Q: What is the target, and where does the binder sit?

A: It is an antibiotic biosynthesis monooxygenase from Novosphingobium, possibly one domain of it. The binder, a nanobody, is modelled against a site made of helices, strands and loops. Every structure here is computed, and each effect on binding is a judgement from the predicted interface rather than a measurement.

Q: The target sequence is MTFAKQYVLTAAEDKVTDLKLALLALAIRVRSIPGASGVEVLQDRDDPANFLFIEHWDSAEAHQSGGKLLGKEAFAPIMGAIGAPPKAYSLDSLMD

The starting nanobody is EVQLVESGGGLVQAGGSLRLSCVASGIGNIGPVMAWYRQPPGNERDWVATIFSEKAYYADSVKGRFTVSRDNAKNTLYLQMNSLEPEDTATYYCWDLILDIWGQGTLVTVSS

Here is the predicted structure of the unmutated complex.
Amino acid sequence: MTFAKQYVLTAAEDKVTDLKLALLALAIRVRSIPGASGVEVLQDRDDPANFLFIEHWDSAEAHQSGGKLLGKEAFAPIMGAIGAPPKAYSLDSLMD
Amino acid sequence: EVQLVESGGGLVQAGGSLRLSCVASGIGNIGPVMAWYRQPPGNERDWVATIFSEKAYYADSVKGRFTVSRDNAKNTLYLQMNSLEPEDTATYYCWDLILDIWGQGTLVTVSS
């Protein structure tokens, strides 16, 4: 069963472009991690401050190992651009 | 491998205070987004508080009574609980949102 990690993120005031760019940069880094099988970066059409960041992994273990490799600096631009705590979901991917 | 260990729980009378600690061990530090949850006896886990960077967010039921904080030098997350009520009785868990790692929990019992 493949694993997905979904984040729901809201940009801080005047930080929509900053968050978008930070998420796109993070996606490039995640796609290079062993065991990562894809990344989706989505922006809400009705509220452009809202984003989904969805990571696809070969397994939950691959996700945990990959998270350790990223380190704090990978998340710093995102933390600087969000205006609310992110929501996170650990999901099974049902359509492999 | 990263482990989270909570401590500081115990028996306290209503109106009292406790401070819970959550220490990260292993190869990592406490992550950028950490949360406290609690599980009252016979119930589901309920969200208590989240801290990201220096910003803290609280469930309505604990606002003004609970304070979440972090000490990065000690690799520790704290939950200061004041004006405790019997409804606060629960096992309290810390959670690393990014790594999806939970602690084992610490029991808080508030007697009337």

Numbering runs sequentially along each chain, with no antibody scheme. What touches what?

A: In CDR1, Ile27 meets the target's Lys68, and Val33 its Met79 and Pro86. In CDR2, Thr50, Phe52 and Tyr57 gather around the target's loop from Ile82 to Pro85. In CDR3, Leu97 and Ile98 lie against the target's Tyr7, Leu99 touches its Gly67, and Asp100 hydrogen-bonds to its Ser90.

Q: What do the binder mutations Y57R, L97F and I98F do together?

A: They are predicted to weaken binding, and the design has no reliable pose. At the start, Tyr57 hydrogen-bonds to the backbone of the target's Gly83 and rests on its Pro85. Two aromatic rings might crowd the target's Tyr7, where Leu97 and Ile98 sit, but no mutation is isolated.

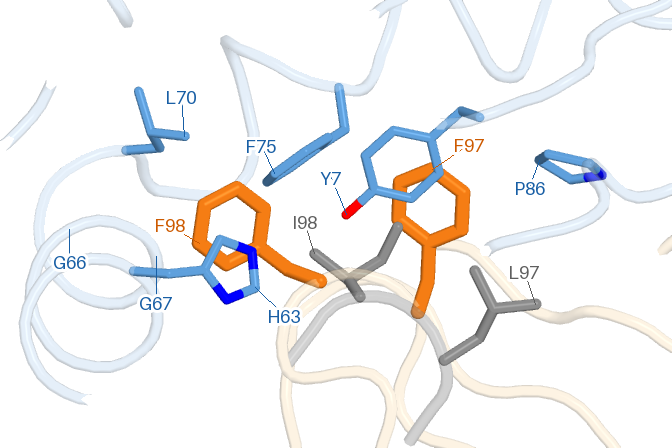
I98F and L97F near the target's Tyr7, Phe75 and Pro86, with old side chains gray, new ones orange and target residues blue. The close-ups each come from a single predicted structure, whose polar contacts are dashed; the text counts only contacts that most of the models share.

Q: What about F52G, L97D and I101N?

A: This design is predicted to bind much more weakly, and its placement is uncertain. Phe52 covers the target's Ile82, Ala84 and Pro85, Leu97 meets its Tyr7 and Ala88, and Ile101 only grazes its Gln64. Stripping away so much hydrophobic surface is a plausible cause.

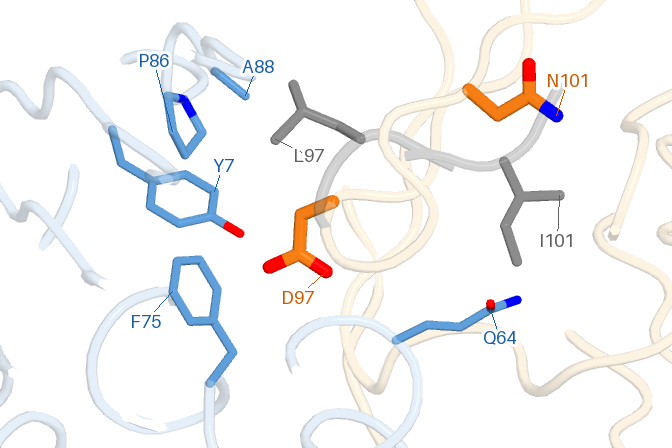
L97D and I101N beside the target's Tyr7, Gln64 and Ala88.

Q: And L99N alone?

A: Binding is predicted to weaken sharply, with no dependable pose. Leu99 rests on the target's helical Gly67. Glycine leaves the helix surface exposed, and a small polar amide probably covers it less well than leucine.

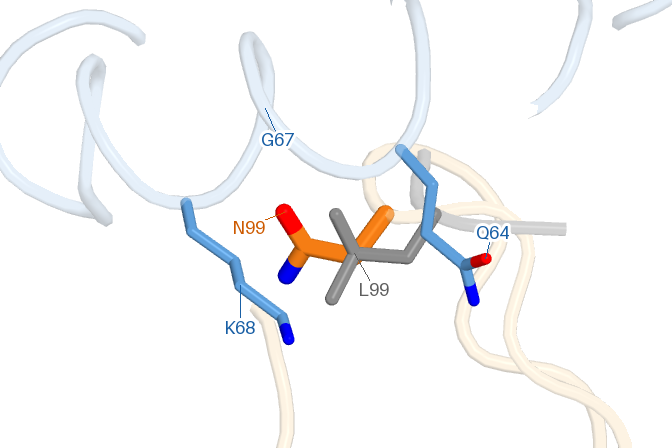
L99N near the target's Gln64, Gly67 and Lys68.

Q: How does L97Y fare?

A: It is predicted to bind more weakly. Leu97 fits against the target's Tyr7 and Ala88 while its backbone hydrogen-bonds to Lys5. The tyrosine design cannot be placed with confidence, though the ring may be too bulky for that space.

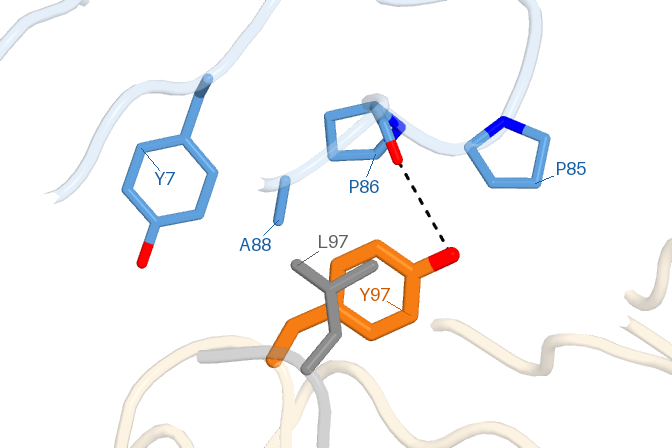
L97Y among the target's Tyr7, Pro85, Pro86 and Ala88.

Q: What happens with V33D?

A: The prediction is much weaker binding, without a settled pose. Val33 touches the target's Met79 and Pro86, whose nonpolar side chains would offer a buried carboxylate little to replace the water it sheds.

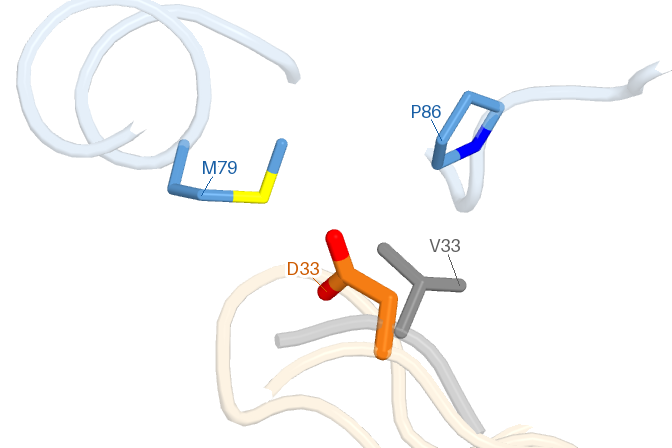
V33D, laid onto the earlier design's pose, by the target's Met79 and Pro86.

Q: And I27L with P32N?

A: The pair is predicted to weaken binding. Ile27 leans on the target's Lys68, whereas Pro32 has no consistent partner. With no trustworthy new pose, the contacts do not explain the result.

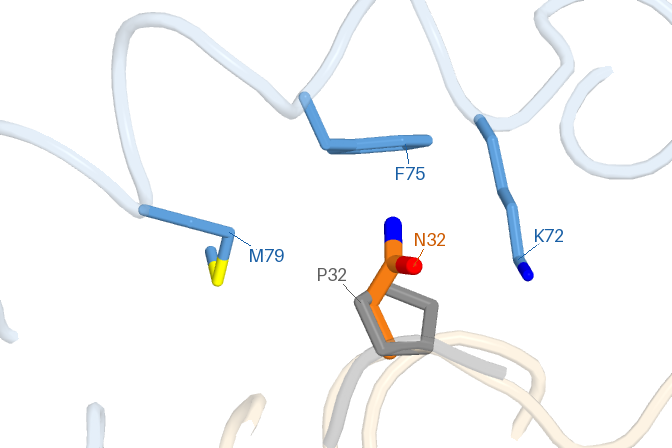
P32N, laid onto the earlier design's pose, near the target's Lys72, Phe75 and Met79.

Q: What comes of V33I with K55R?

A: They are predicted to strengthen binding greatly, and this design becomes the current lead. Ile33 keeps the target's Met79 and trades Pro86 for Phe75. Lys55 only brushes the target's Ile82, and Arg55 finds no steady partner. In CDR3, Ile98 gains a backbone hydrogen bond to the target's Lys5, and Leu99 reaches its Lys68. Isoleucine's extra carbon may fill a hydrophobic gap, though neither mutation appears alone.

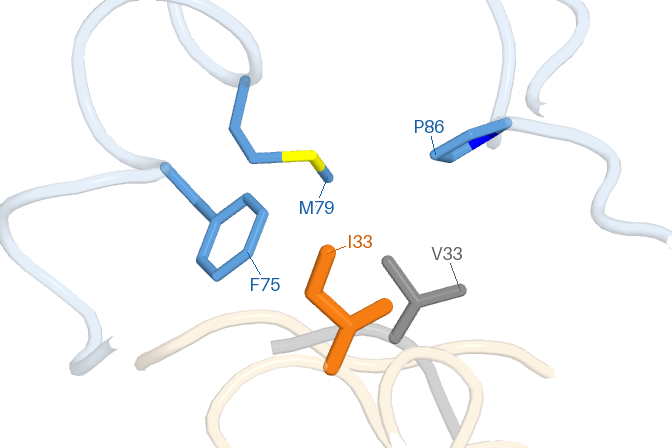
V33I against the target's Phe75, Met79 and Pro86.

Q: On that lead, what do L97V, I98Q and L99F do?

A: The resulting design is predicted to bind more weakly. Val97 and Gln98 keep their backbone bonds to the target's Lys5 but give up contact with its Tyr7, Ala88 and Phe75. Phe99 gains the target's His63 and loses Lys68. Phe52 and Arg55 pick up contacts, but Ile33 leaves Phe75 and Met79. Backbone bonds apparently cannot make up for the lost hydrophobic contact.

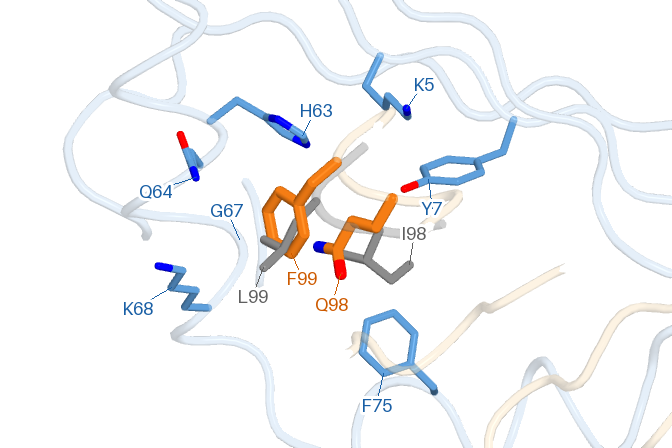
L99F and I98Q near the target's Lys5, Tyr7, His63 and Phe75.

Q: What about L99S and D100N?

A: A large weakening is predicted, and no convincing pose emerges. In the current lead, Leu99 spans the target's Gln64, Gly67 and Lys68, and Asp100 hydrogen-bonds to its Ser90. Serine offers less cover and asparagine removes a charge; either could matter.

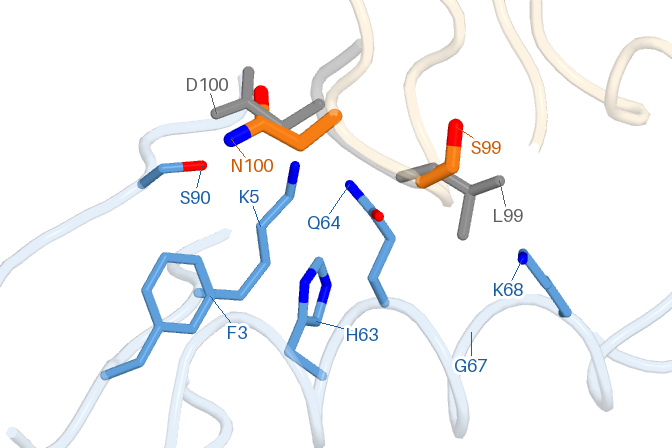
L99S and D100N, laid onto the earlier design's pose, near the target's Gln64, Gly67, Lys68 and Ser90.

Q: How do P32E, S53E and Y57M fare?

A: This design is predicted to bind more tightly and takes over as the current lead. Glu32 keeps proline's contacts with the target's Lys72 and Phe75, and Glu53, like serine, only skims Lys72. Met57 adds the target's Gly83 to Ala84 and Pro85. Meanwhile Thr50 lets go of Pro85, and Leu99 of Gly67 and Lys68. Flexible methionine may follow the loop better, and the acids may suit the nearby lysine, but the credit cannot be divided.

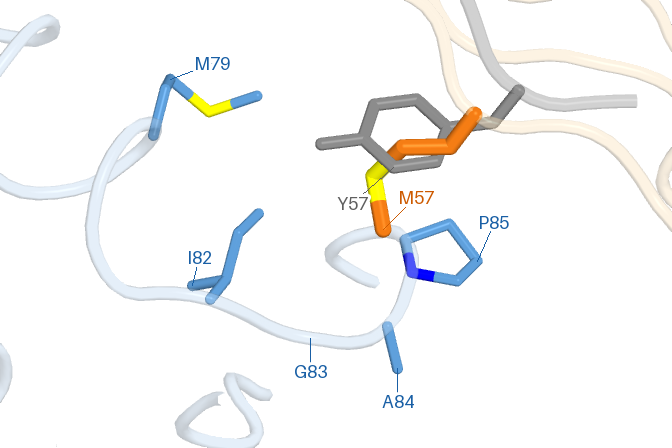
Y57M along the target's Gly83, Ala84 and Pro85.

Q: And L99F by itself?

A: It is predicted to strengthen binding, so it joins the current lead. Leu99 at this point touches only the target's Gln64, while Phe99 spreads across His63, Gln64, Gly67 and Lys68. A flat ring seems well suited to the opening that glycine leaves on the helix. The earlier loss with L99F may therefore reflect its companion mutations or the different background.

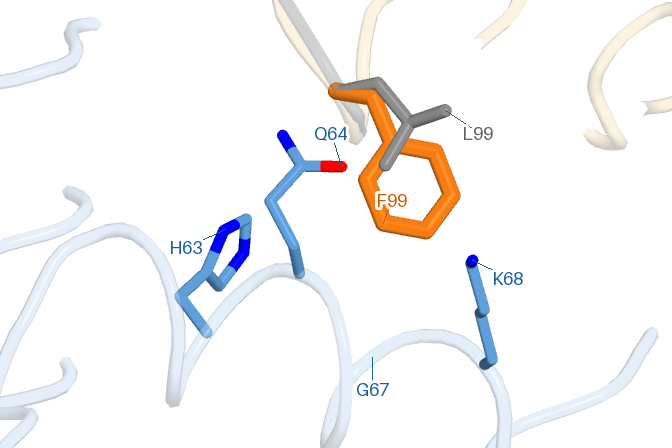
L99F beside the target's His63, Gln64, Gly67 and Lys68.

Q: What do E32Q, L97P and F99T do?

A: Predicted binding is far weaker, and the nanobody adopts a different pose. Gln32 and Pro97 now meet the target's Ile28 and Ala25, away from the original site, and Thr99 has no stable contact. Proline lacks a backbone NH and restricts the loop, which could disrupt the pairing with the target's Lys5, although the ring at 99 disappears too.

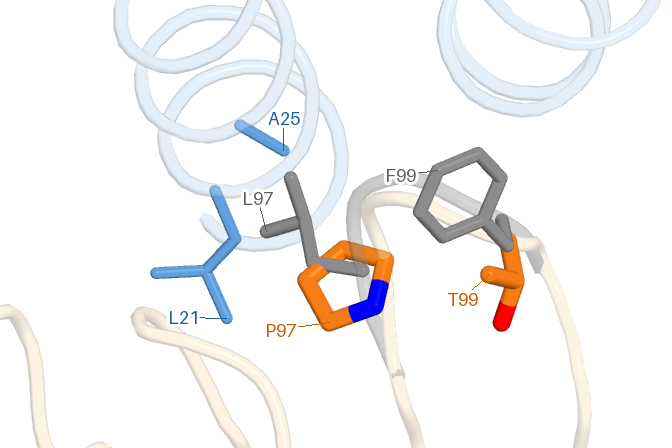
L97P and F99T, with the old binder laid onto the new pose, near the target's Leu21 and Ala25.

Q: And R55Y with F99N?

A: Weaker binding is predicted. Arg55 has only a glancing contact with the target's Met79 and Gly80, and Tyr55 has no steady one. Asn99 loses the whole helix patch that Phe99 covers, and Ile33 slips off the target's Phe75. Glu53 gains a salt bridge to the target's Lys72 and Met57 reaches its Ile82, evidently not enough. The loss is consistent with L99N.

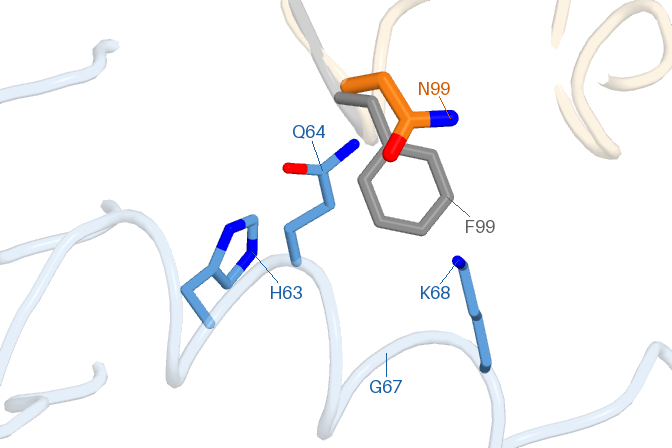
F99N near the target's His63, Gln64, Gly67 and Lys68.

Q: What does F52Y do?

A: It is predicted to weaken binding substantially. In the current lead, Phe52 lies against the target's Lys72, Phe75, Ala76 and Met79. Tyr52 keeps most of that and hydrogen-bonds to the backbone of Lys72 and Ala76, but Ile33 loses the target's Phe75 and Phe99 its Lys68. Accommodating the hydroxyl may shift the binder at a cost greater than the new bonds repay.

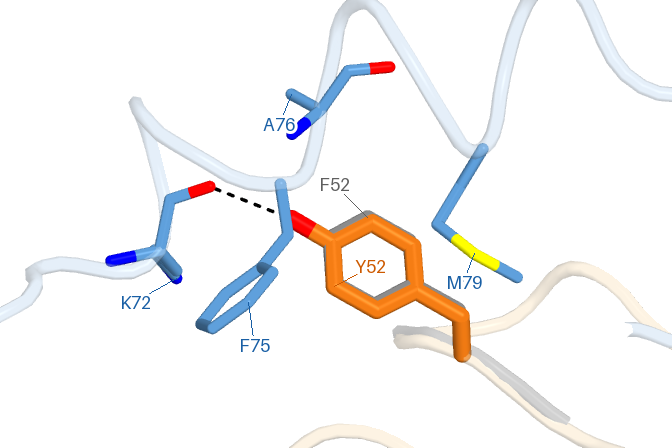
F52Y by the target's Lys72, Phe75, Ala76 and Met79.

Q: How about I33L?

A: The design is predicted to bind far more weakly. Leu33 retains the target's Met79 but misses Phe75. Glu32 also loses Phe75, and Phe99 the target's His63, although Glu53 forms a salt bridge with Lys72. The two isomers are similarly hydrophobic, so isoleucine's branching next to the backbone probably gives the better fit.

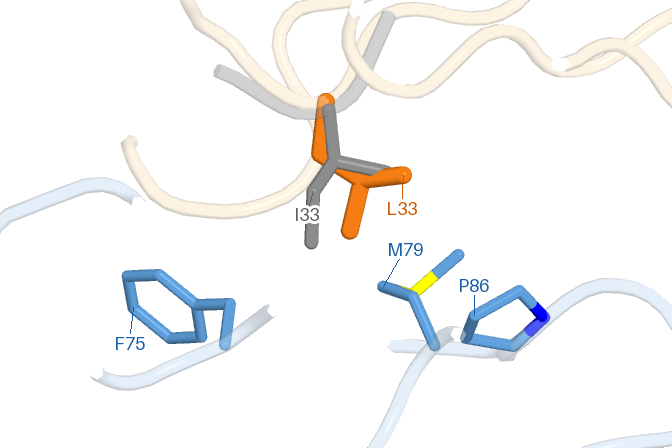
I33L near the target's Phe75, Met79 and Pro86.

Q: And L97D on its own?

A: Binding is predicted to weaken greatly, leaving the pose unresolved. Leu97 nestles among the target's Tyr7, Pro86 and Ala88, a mostly nonpolar pocket where a charge is likely costly. This mutation could have sufficed for the loss in the earlier combination containing it.

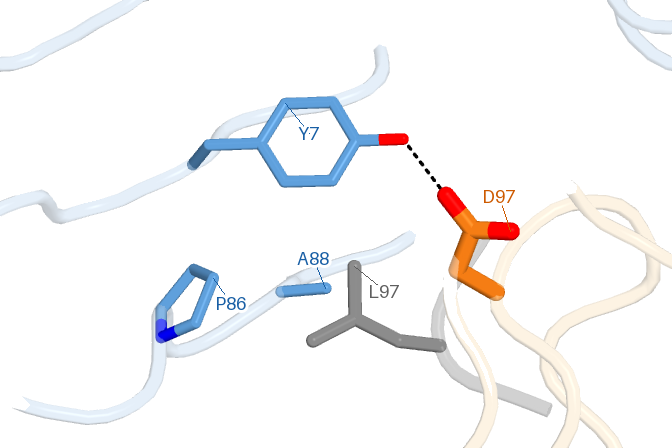
L97D among the target's Tyr7, Pro86 and Ala88.

Q: What about M57Q, W95L and I98Y?

A: This design is predicted to bind much more weakly. Gln57 hydrogen-bonds to the backbone of the target's Ile82 but leaves Ala84 and Pro85, and Leu95 loses tryptophan's contact with Ala88. Tyr98 reaches further, hydrogen-bonding to the target's Glu55, and Asp100 gains a salt bridge to its Lys5. However, Leu97 parts from Lys5, Tyr7 and Ala88, suggesting that CDR3 is displaced along the strands.

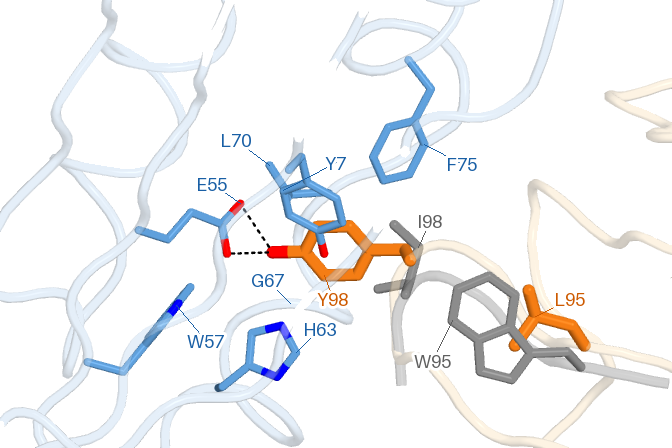
I98Y and W95L, with the target's Tyr7, Glu55, His63 and Phe75.

Q: And R55H, F99Y and D100H?

A: They are predicted to weaken binding sharply, with no clear pose. Arg55 is marginal to the interface, but Phe99 covers the target's helix around Gly67, and Asp100 hydrogen-bonds to its Ser90. The added hydroxyl or the lost carboxylate could be responsible; the design does not separate them.

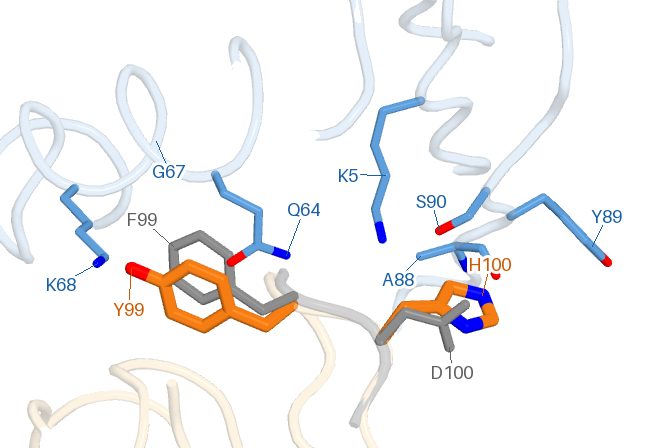
F99Y and D100H, laid onto the earlier design's pose, near the target's Gln64, Gly67, Lys68 and Ser90.

Q: What does I98Y do alone?

A: It is predicted to weaken binding. Tyr98 keeps isoleucine's contacts with the target's Lys5, Tyr7 and Phe75, reaches Gly67 and Leu70, and hydrogen-bonds to Glu55 and His63. Yet Leu97 loses its backbone bond to Lys5, and Phe99 loses His63. The larger residue seems to gain at its neighbours' expense.

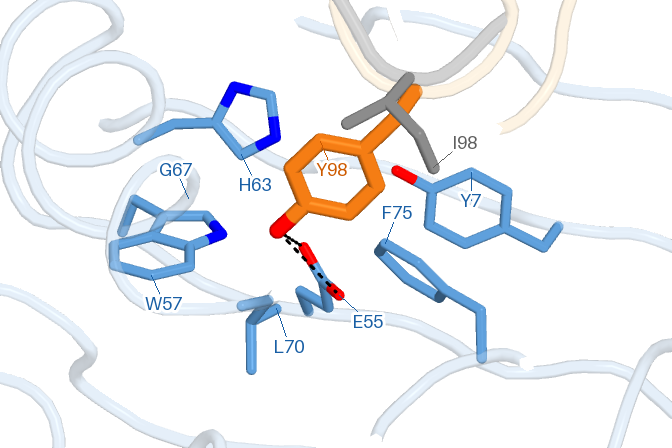
I98Y among the target's Tyr7, Glu55, His63, Leu70 and Phe75.

Q: Which design is best overall?

A: The one carrying P32E, V33I, S53E, K55R, Y57M and L99F. It is predicted to bind far more tightly than the starting nanobody, and its interface is modelled with confidence.

Its sequence is EVQLVESGGGLVQAGGSLRLSCVASGIGNIGEIMAWYRQPPGNERDWVATIFEERAMYADSVKGRFTVSRDNAKNTLYLQMNSLEPEDTATYYCWDLIFDIWGQGTLVTVSS

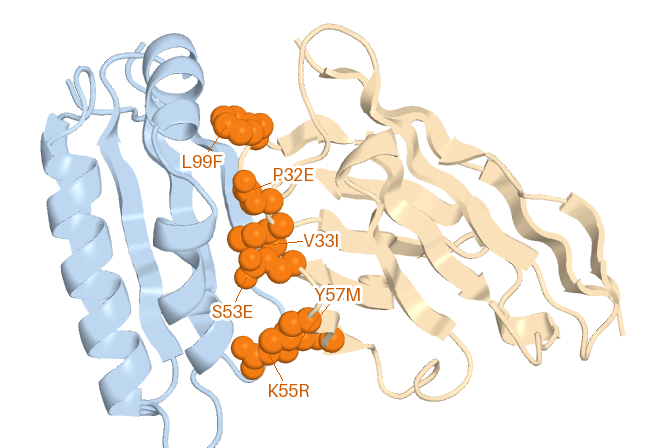
The whole final complex, with the target pale blue, the binder pale orange and the side chains that differ from the start as orange spheres.

Q: What does this target want from a binder?

A: The predictions favor closely fitted hydrophobic side chains. In CDR3, that means Leu97 and Ile98 against the target's Tyr7, with both backbones bonded to its Lys5, and Phe99 over its helix around Gly67. Asp100 supplies a hydrogen bond to the target's Ser90, though it is never changed alone. Ile33 and Phe52 cover the target's Phe75 and Met79, while Met57 follows its loop from Gly83 to Pro85. Acids at binder positions 32 and 53 are accepted near the target's Lys72.

The predictions disfavor aspartate at binder positions 33 and 97, small polar residues at 99, and tyrosine at 52, 97 or 98. Even leucine in place of Ile33 fares poorly, and extra hydrogen bonds or salt bridges do not appear to repay disturbing the hydrophobic fit.